Engineer: What is the target?

Analyst: It is a phage ABA sandwich domain-containing protein from a Pseudomonadota bacterium, possibly just one domain of it.

Engineer: And the site? The binder is a nanobody, and these are the starting sequences.

Target: MLKNDPATMPASKTLNNLIAEEFMKLVPWPEQDPWKPGKLFKSRPAVEGEKPKPIEAPDYSGKIAPAWRVLEKINRQHPVELKSDITGQWFVKFGKRSVVGETAPLAICRAALLSLRPAREIEEDSSEY

Starting nanobody: EVQLVESGGGLVQPGGSLRLSCAASGVDPGFNIMGWFRQAPGKGREFVATHLSLGGYGRTNYADSVKGRFTISRDNAGNSVYLQMNSLRAEDTAVYYCLFVDLYVGPGAPPRPYWGQGTQVTVSS

Here is the predicted structure of the unmutated complex.
């Protein structure tokens, strides 16, 4: 299995941190190693004037509620489909691309990472989905 | 086993240029961070530049002190990283360490940074 493909990234705190920073655009709390599993980010205050608090990345790859917010962000730019098959695999289709995961949160996070590619790099993705 | 081999350090005049190289072996290409940290005598190790690779997506990040002067890049195979250092200053004098972090980790296993042995850069008139 090719490790350089977002469609193969496993569920983990590392994946959550990547989704937080690269896709959801949370701002890292200062002075941290970029690979730290417990990496902290600035919260987004619900009330104007409230200061950000240090938080860990939401469990995007493990829990459906945070993953759903990721799916909603994908959907701002692409029509999306989320489905499962009888074997228990989950599929996310967005635009003309698709990814699979053994859970819905994982498939959603893999789709989010894949969506970071420039548009000209998606033309040759698998059509057999 | 991950091994990192650095090269390209040396003595250079202020305003000069150097190109550092780091070749990684025992690594899988793909989801990783490669980059450079440096340590001046009597100081802690400080961030210089990184390249994040996520399967066709890449993002570079630079310390403010080197932006516009240093450029990080990778070869096409993704196993080597380079640091082009232009407009060098005395304060750039340090040992430069190559970094590799494998981001392909399972649940409960944190990413592990690997460091090179360092290459000396001396900027002196």
């Amino acid at each position: 299995m090719l490790k350089n493909d977002p469609a193969t990234m496993p569920a983990s705190k590392t994946l959550n941190n990547l989704i937080a920073e690269e896709f959801m655009k949370l701002v890292p709390w200062p002075e941290q190693d970029p690979w730290k599993p417990g990496k902290l980010f600035k919260s987004r205050p619900a009330v104007e004037g409230e200061k950000p608090k240090p938080i860990e990345a939401p469990d995007y790859s493990g829990k459906i509620a945070p993953a759903w917010r990721v799916l909603e962000k994908i959907n701002r730019q692409h029509p999306v489909e989320l489905k499962s098959d009888i074997t228990g695999q989950w599929f996310v289709k967005f635009g003309k691309r698709s990814v699979v995961g053994e859970t819905a949160p994982l498939a959603i996070c893999r789709a989010a990472l894949l969506s970071l590619r420039p548009a000209r790099e998606i033309e040759e993705d698998s059509s057999e989905y | 086993e991950v091994q990192l081999v650095e090269s390209g350090g040396g003595l250079v005049q202020p305003g000069g240029s150097l190109r550092l190289s780091c070749a990684a072996s025992g690594v899988d290409p793909g989801f990783n961070i490669m980059g450079w940290f440096r340590q001046a005598p009597g100081k802690g190790r400080e961030f210089v530049a990184t390249h994040l690779s996520l399967g066709g997506y890449g993002r570079t990040n630079y310390a403010d002190s080197v932006k516009g002067r240093f450029t990080i890049s990778r070869d096409n195979a993704g196993n080597s990283v380079y640091l082009q250092m232009n407009s060098l200053r005395a304060e750039d004098t340090a040992v430069y360490y190559c970094l590799f972090v494998d981001l392909y980790v399972g649940p409960g296993a944190p990413p592990r940074p690997y460091w090179g042995q360092g290459t000396q850069v001396t900027v002196s008139s």

Analyst: The site spans the target's N-terminal stretch, helical residues such as Leu18 and Glu22, the loop carrying Trp35, and the region around Arg117. Numbering runs sequentially along each chain, with no antibody scheme. Every structure and binding outcome here is computed, not measured.

Engineer: What does Gly55Thr/Tyr104Val do to the nanobody?

Analyst: Predicted binding is greatly reduced, and no reliable pose emerges. In the starting design, CDR2's Gly55 makes a backbone hydrogen bond to target Arg117, while CDR3's Tyr104 hydrogen-bonds to target Thr8 and lies against Lys3, Met9 and Pro10. Either mutation could be responsible.

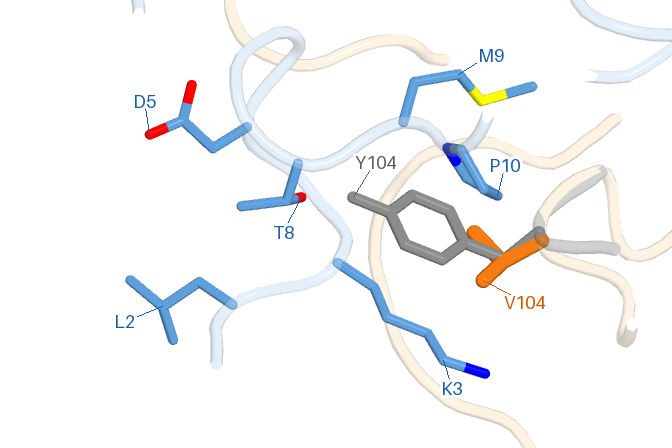
Tyr104Val laid onto the earlier pose near target Thr8, Met9 and Pro10, with the old side chain gray, the new one orange and target residues blue. Each close-up shows one of several predicted models, with close polar atoms joined by dashes; the text follows the consensus of the predictions, so the two can differ.

Engineer: How about Pro29Asp/Gly55Val?

Analyst: This is a far poorer predicted binder, also without a credible pose. CDR1's Pro29 only grazes target Lys3 and Asn4. A branched valine might crowd Gly55's spot, but the aspartate could contribute too.

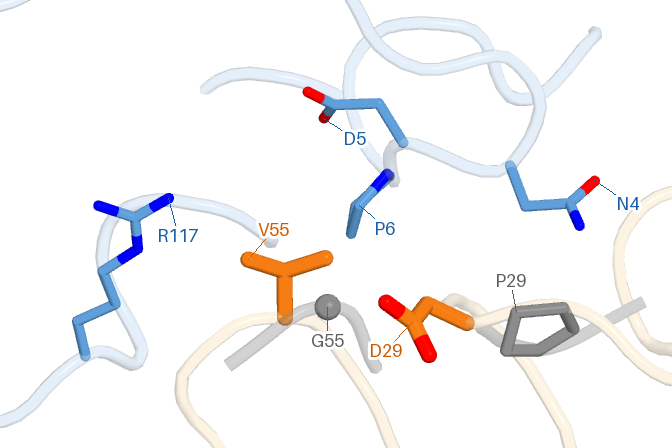
Gly55Val and Pro29Asp, with target Asn4, Asp5, Pro6 and Arg117.

Engineer: And Leu52Phe/Gly55Gln/Val101Lys?

Analyst: Predicted affinity falls steeply, leaving no trustworthy complex. CDR2's Leu52 normally rests on target Leu18 and Glu22, and CDR3's Val101 on Trp35. Extra bulk or charge may suit those nonpolar contacts badly, though the Gly55 mutation confounds that reading.

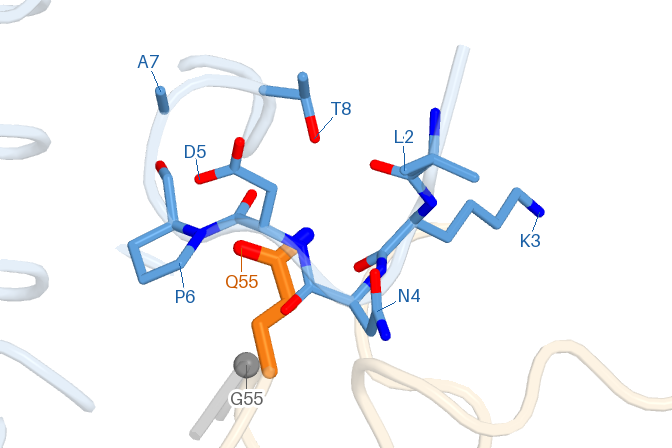
Gly55Gln laid onto the earlier pose, beside target residues Leu2 through Thr8.

Engineer: What happens with Pro110Glu?

Analyst: It is predicted to boost binding and becomes the running best. In CDR3, glutamate leans on target Pro37 as proline did, and the binder's Asp28 picks up contact with Asn4. An acid may suit this lysine-bearing target loop, but the contacts don't clearly explain the gain.

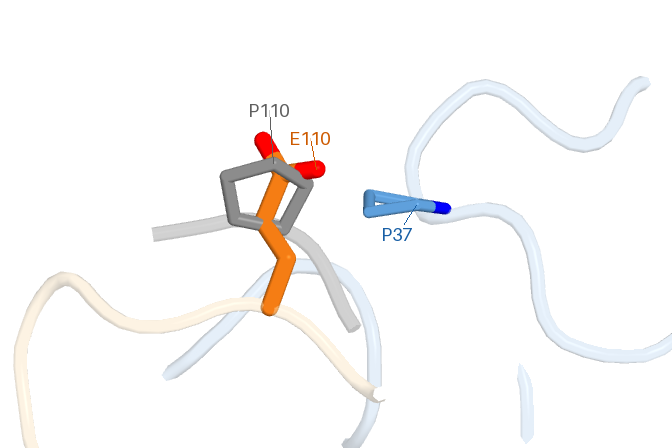
Pro110Glu, with target Pro37.

Engineer: With Glu110 carried forward, what about Leu52Gln/Val101Phe?

Analyst: It is far inferior by the score, with no dependable pose. It puts a polar group where leucine meets target Leu18, and a large ring where valine meets Trp35. Either could spoil the fit.

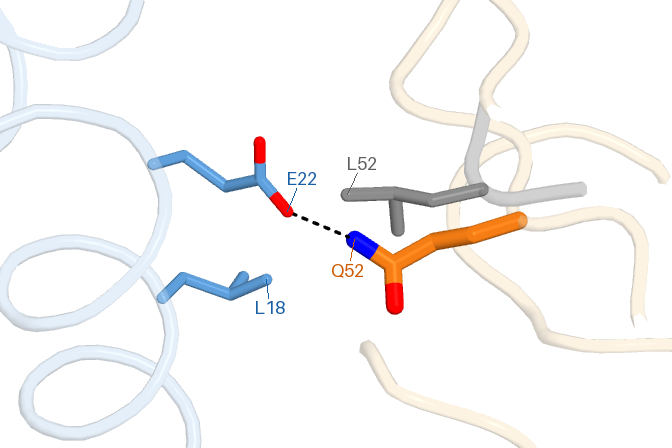
Leu52Gln, with target Leu18 and Glu22.

Engineer: How does Asp28Asn/Gly55Asp fare?

Analyst: Predicted binding is essentially unchanged, so the running best stands. Asn28 in CDR1 keeps the contact with target Asn4. Asp55 trades the Arg117 backbone bond for a salt bridge to Lys3 and contact with Pro6, but sits near the like-charged Asp5. These effects may cancel; evidently position 55 can take a side chain.

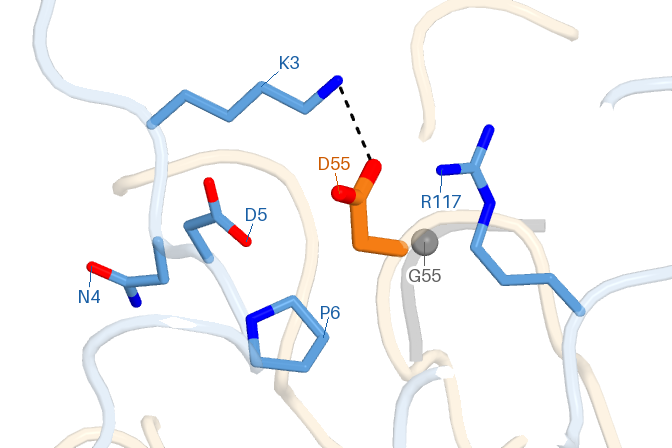
Gly55Asp, with target Lys3, Asp5, Pro6 and Arg117.

Engineer: What does Ile33Thr give?

Analyst: It gives a poorer predicted binder. CDR1's Ile33 sits against target Pro34, whereas the smaller, more polar threonine only brushes Trp35. Framework Phe47 gains contact with Pro34, but the binder's Glu110 loses Pro37 and its Trp115 loses Trp35, suggesting a looser hold on that loop.

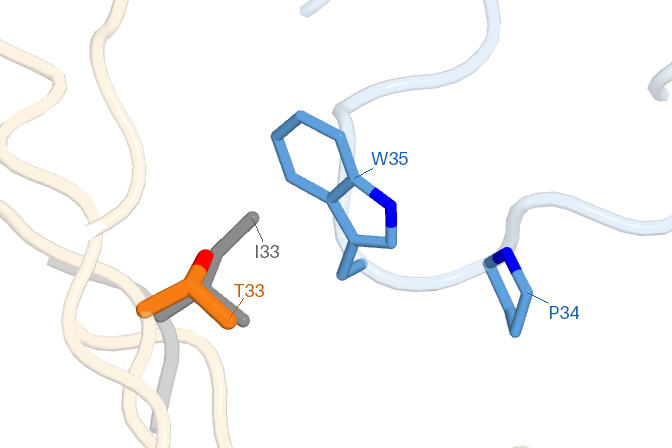
Ile33Thr, with target Pro34 and Trp35.

Engineer: And Tyr104Ile?

Analyst: Predicted affinity holds about level, and the mutation is not kept. Tyrosine's hydrogen bonds to target Thr8 give way to isoleucine packing against Lys3 and Met9, while the binder's Leu103 reaches Leu18. Nonpolar contact apparently can stand in for those bonds.

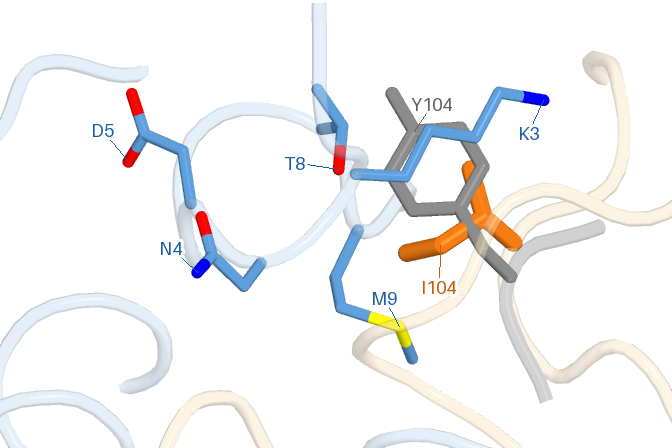
Tyr104Ile, with target Lys3, Thr8 and Met9.

Engineer: What about Pro113Gln?

Analyst: That is predicted to diminish binding. Glutamine still touches target Trp35 from CDR3, but neighbouring contacts shuffle, and framework Trp115 loses its own contact with that ring. Proline's rigid, nonpolar shape probably supports this cluster better.

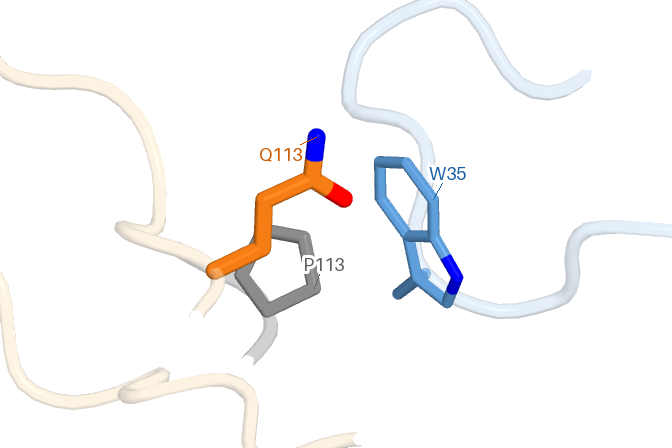
Pro113Gln, with target Trp35.

Engineer: How does Pro29Ser/Ser53Asn/Tyr104Ile compare?

Analyst: Predicted binding is improved, making this the running best. Ser29 skims target Lys3, position 53 in CDR2 has no lasting contact before or after, and Ile104 gives up the Thr8 hydrogen bonds for light contacts. The binder's Gly30 gains a backbone-to-backbone hydrogen bond with Lys3, and Phe31 meets Asp5. Removing proline may let CDR1 settle there, but neither Ser29 nor Asn53 is isolated, and Tyr104Ile alone is neutral.

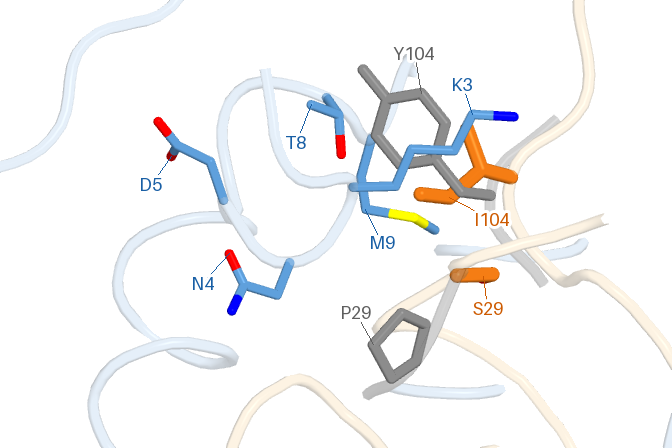
Tyr104Ile and Pro29Ser, with target Lys3, Asn4, Thr8 and Met9.

Engineer: On top of those mutations, what does Ile33Thr/Gly108Asp do?

Analyst: Predicted affinity rises, and both mutations join the running best. CDR3's Gly108 has no stable contact, whereas Asp108 forms a salt bridge with target Lys13. Thr33 gives up isoleucine's packing on Pro34 and Trp35, which the binder's Phe47 and Thr50 now meet, respectively. Since Ile33Thr alone is unfavorable in an earlier background, the salt bridge is the likelier cause, though that is an inference.

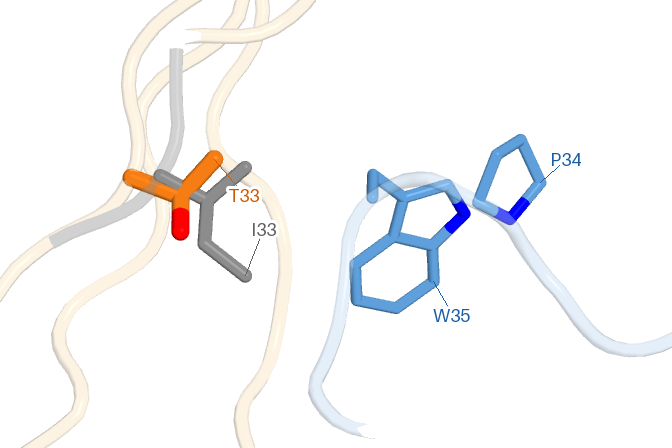
Ile33Thr, with target Pro34 and Trp35.

Engineer: What comes of Gly56Ser/Val105Phe?

Analyst: Predicted binding drops sharply, and no convincing pose remains. CDR2's Gly56 lies lightly against target Asn4, Arg117 and Pro118, and CDR3's Val105 rests on Thr14. Both replacements are larger, so crowding at either is plausible.

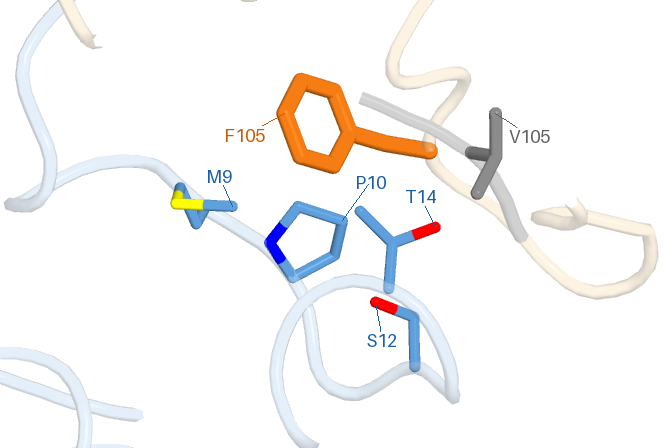
Val105Phe, with target Met9, Pro10, Ser12 and Thr14.

Engineer: And Gly30Ser/Pro113Ile?

Analyst: This mutant is much inferior by the score. Ser30 loses glycine's backbone bond to target Lys3, and Ile113 loses proline's contact with Trp35. The binder's Val27 and Thr50 also let go of Leu2 and Trp35, respectively. Two separate patches weaken, so the blame can't be assigned.

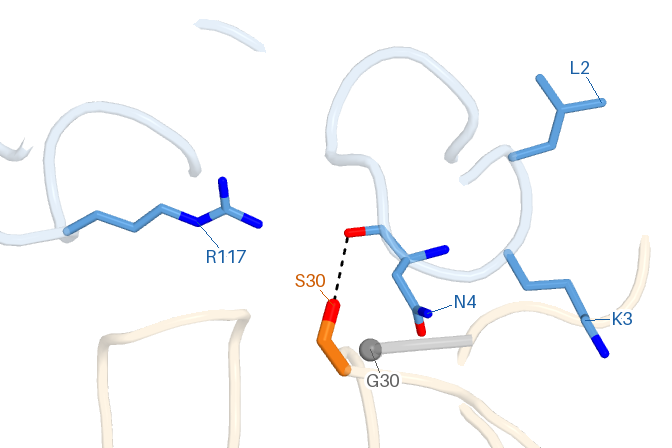
Gly30Ser, with target Leu2, Lys3, Asn4 and Arg117.

Engineer: What about Tyr57Phe?

Analyst: Predicted affinity falls a long way, with no reliable pose. CDR2's Tyr57 hydrogen-bonds to target Glu22 and lies against Leu116 and Arg117. Phenylalanine keeps the ring and removes only the hydroxyl, which strongly suggests that this hydrogen bond anchors the modelled interface.

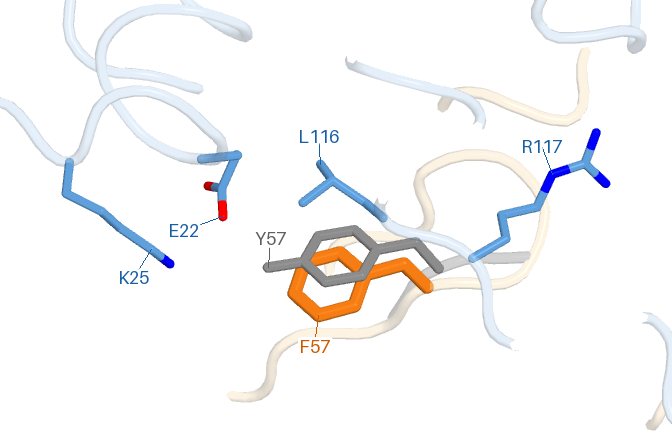
Tyr57Phe, with target Glu22, Lys25, Leu116 and Arg117.

Engineer: How does Asp28Phe/Leu54Val/Val105Gln do?

Analyst: It is a much poorer predicted binder, lacking a credible pose. In the running best, Asp28 pairs its backbone with target Lys3, CDR2's Leu54 covers Leu18 and Glu22, and Val105 meets Thr14. Added bulk, shorter reach or new polarity, respectively, could disturb these contacts.

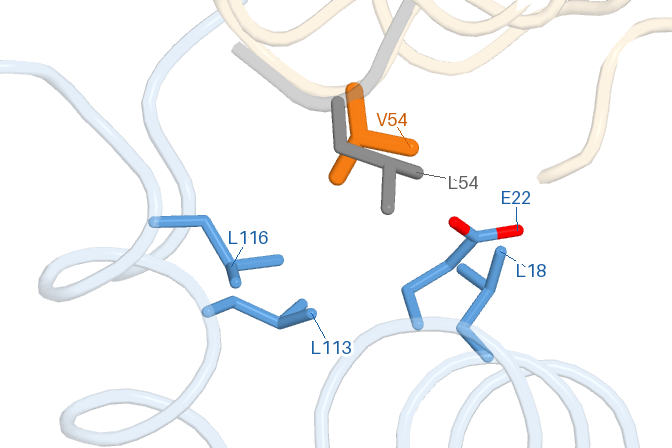
Leu54Val, with target Leu18, Glu22, Leu113 and Leu116.

Engineer: And Gly55Ser/Asp108Thr/Glu110Asp?

Analyst: Predicted binding is heavily reduced. Ser55 keeps the backbone bond to target Arg117. Asp110 keeps the salt bridges that Glu110 now makes with Lys36 and Lys39, though it no longer packs against Lys39. Neutral Thr108 loses the Lys13 salt bridge, an obvious suspect but not an isolated one.

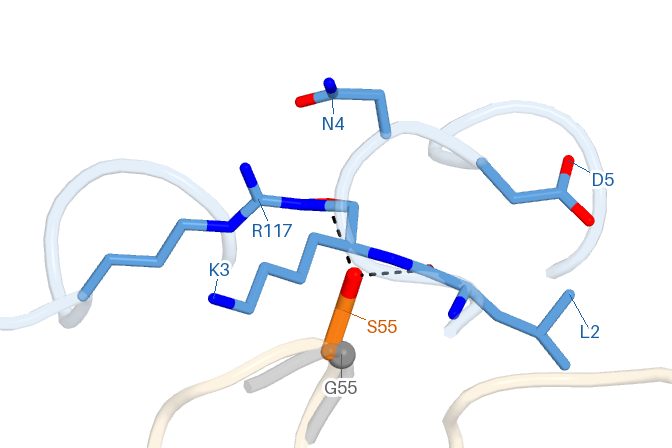
Gly55Ser, with target Lys3, Asn4, Asp5 and Arg117.

Engineer: What does Leu54Ile/Val101Ala/Pro107Asp do?

Analyst: It is predicted to diminish binding greatly. Ile54 still meets target Leu18 and Glu22, Ala101 still meets Trp35, and CDR3's Asp107, like proline, hydrogen-bonds to the Lys13 backbone. Elsewhere, the binder's Asp28 loses its bond to Lys3 and Leu52 leaves Glu22, while Thr33 gains a bond to Trp35. The contacts don't readily explain so large a drop.

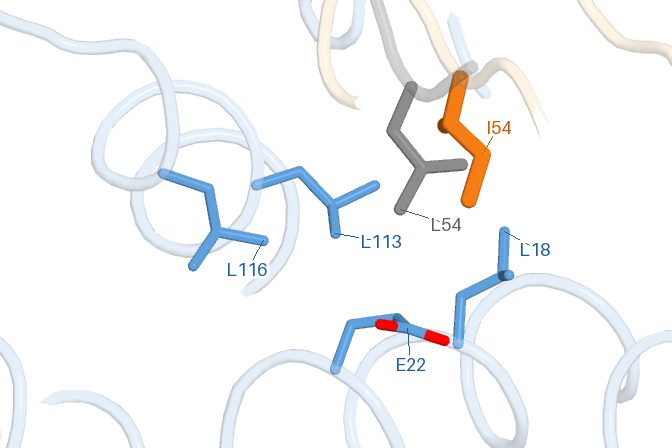
Leu54Ile, with target Leu18, Glu22, Leu113 and Leu116.

Engineer: Which design is best overall?

Analyst: The one carrying Pro29Ser/Ile33Thr/Ser53Asn/Tyr104Ile/Gly108Asp/Pro110Glu. It is a far better predicted binder than the start, and its interface is modelled with confidence.

Final nanobody: EVQLVESGGGLVQPGGSLRLSCAASGVDSGFNTMGWFRQAPGKGREFVATHLNLGGYGRTNYADSVKGRFTISRDNAGNSVYLQMNSLRAEDTAVYYCLFVDLIVGPDAEPRPYWGQGTQVTVSS

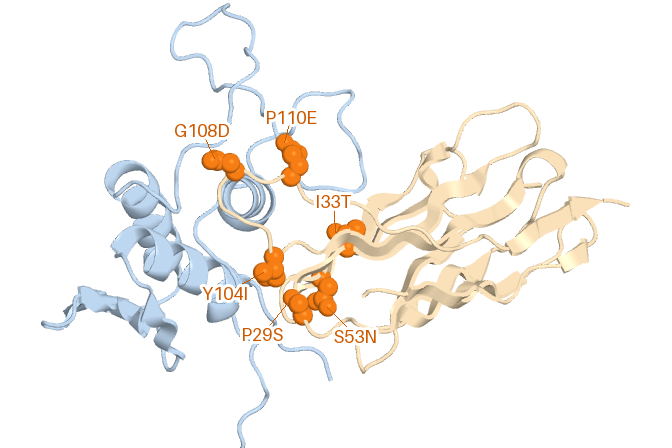
The whole final complex, with the target pale blue, the binder pale orange and side chains that differ from the start as orange spheres.

Engineer: So what does this target want from a binder?

Analyst: Around the target's acidic helix, the predictions favor the binder's Tyr57 hydrogen-bonding to Glu22, Arg59 pairing with Glu21 and Glu22, and leucines at 52 and 54 packing alongside. Target Trp35 is met by a largely nonpolar cluster of Phe37, Leu99, Val101 and Pro113. The target's lysines favor acids, with Asp108 facing Lys13 and Glu110 facing Lys36 and Lys39. Its N-terminal stretch takes backbone bonds from Asp28 and Gly30, plus packing from Phe31 and either isoleucine or tyrosine at 104.

The predictions argue most directly against removing Tyr57's hydroxyl or replacing Pro113. On evidence from combined mutations only, they also discourage neutralizing Asp108, reshaping the side chains at 52, 54, 101 and 105, or replacing the glycines at 30, 55 and 56, although aspartate at 55 is tolerated alongside Asn28.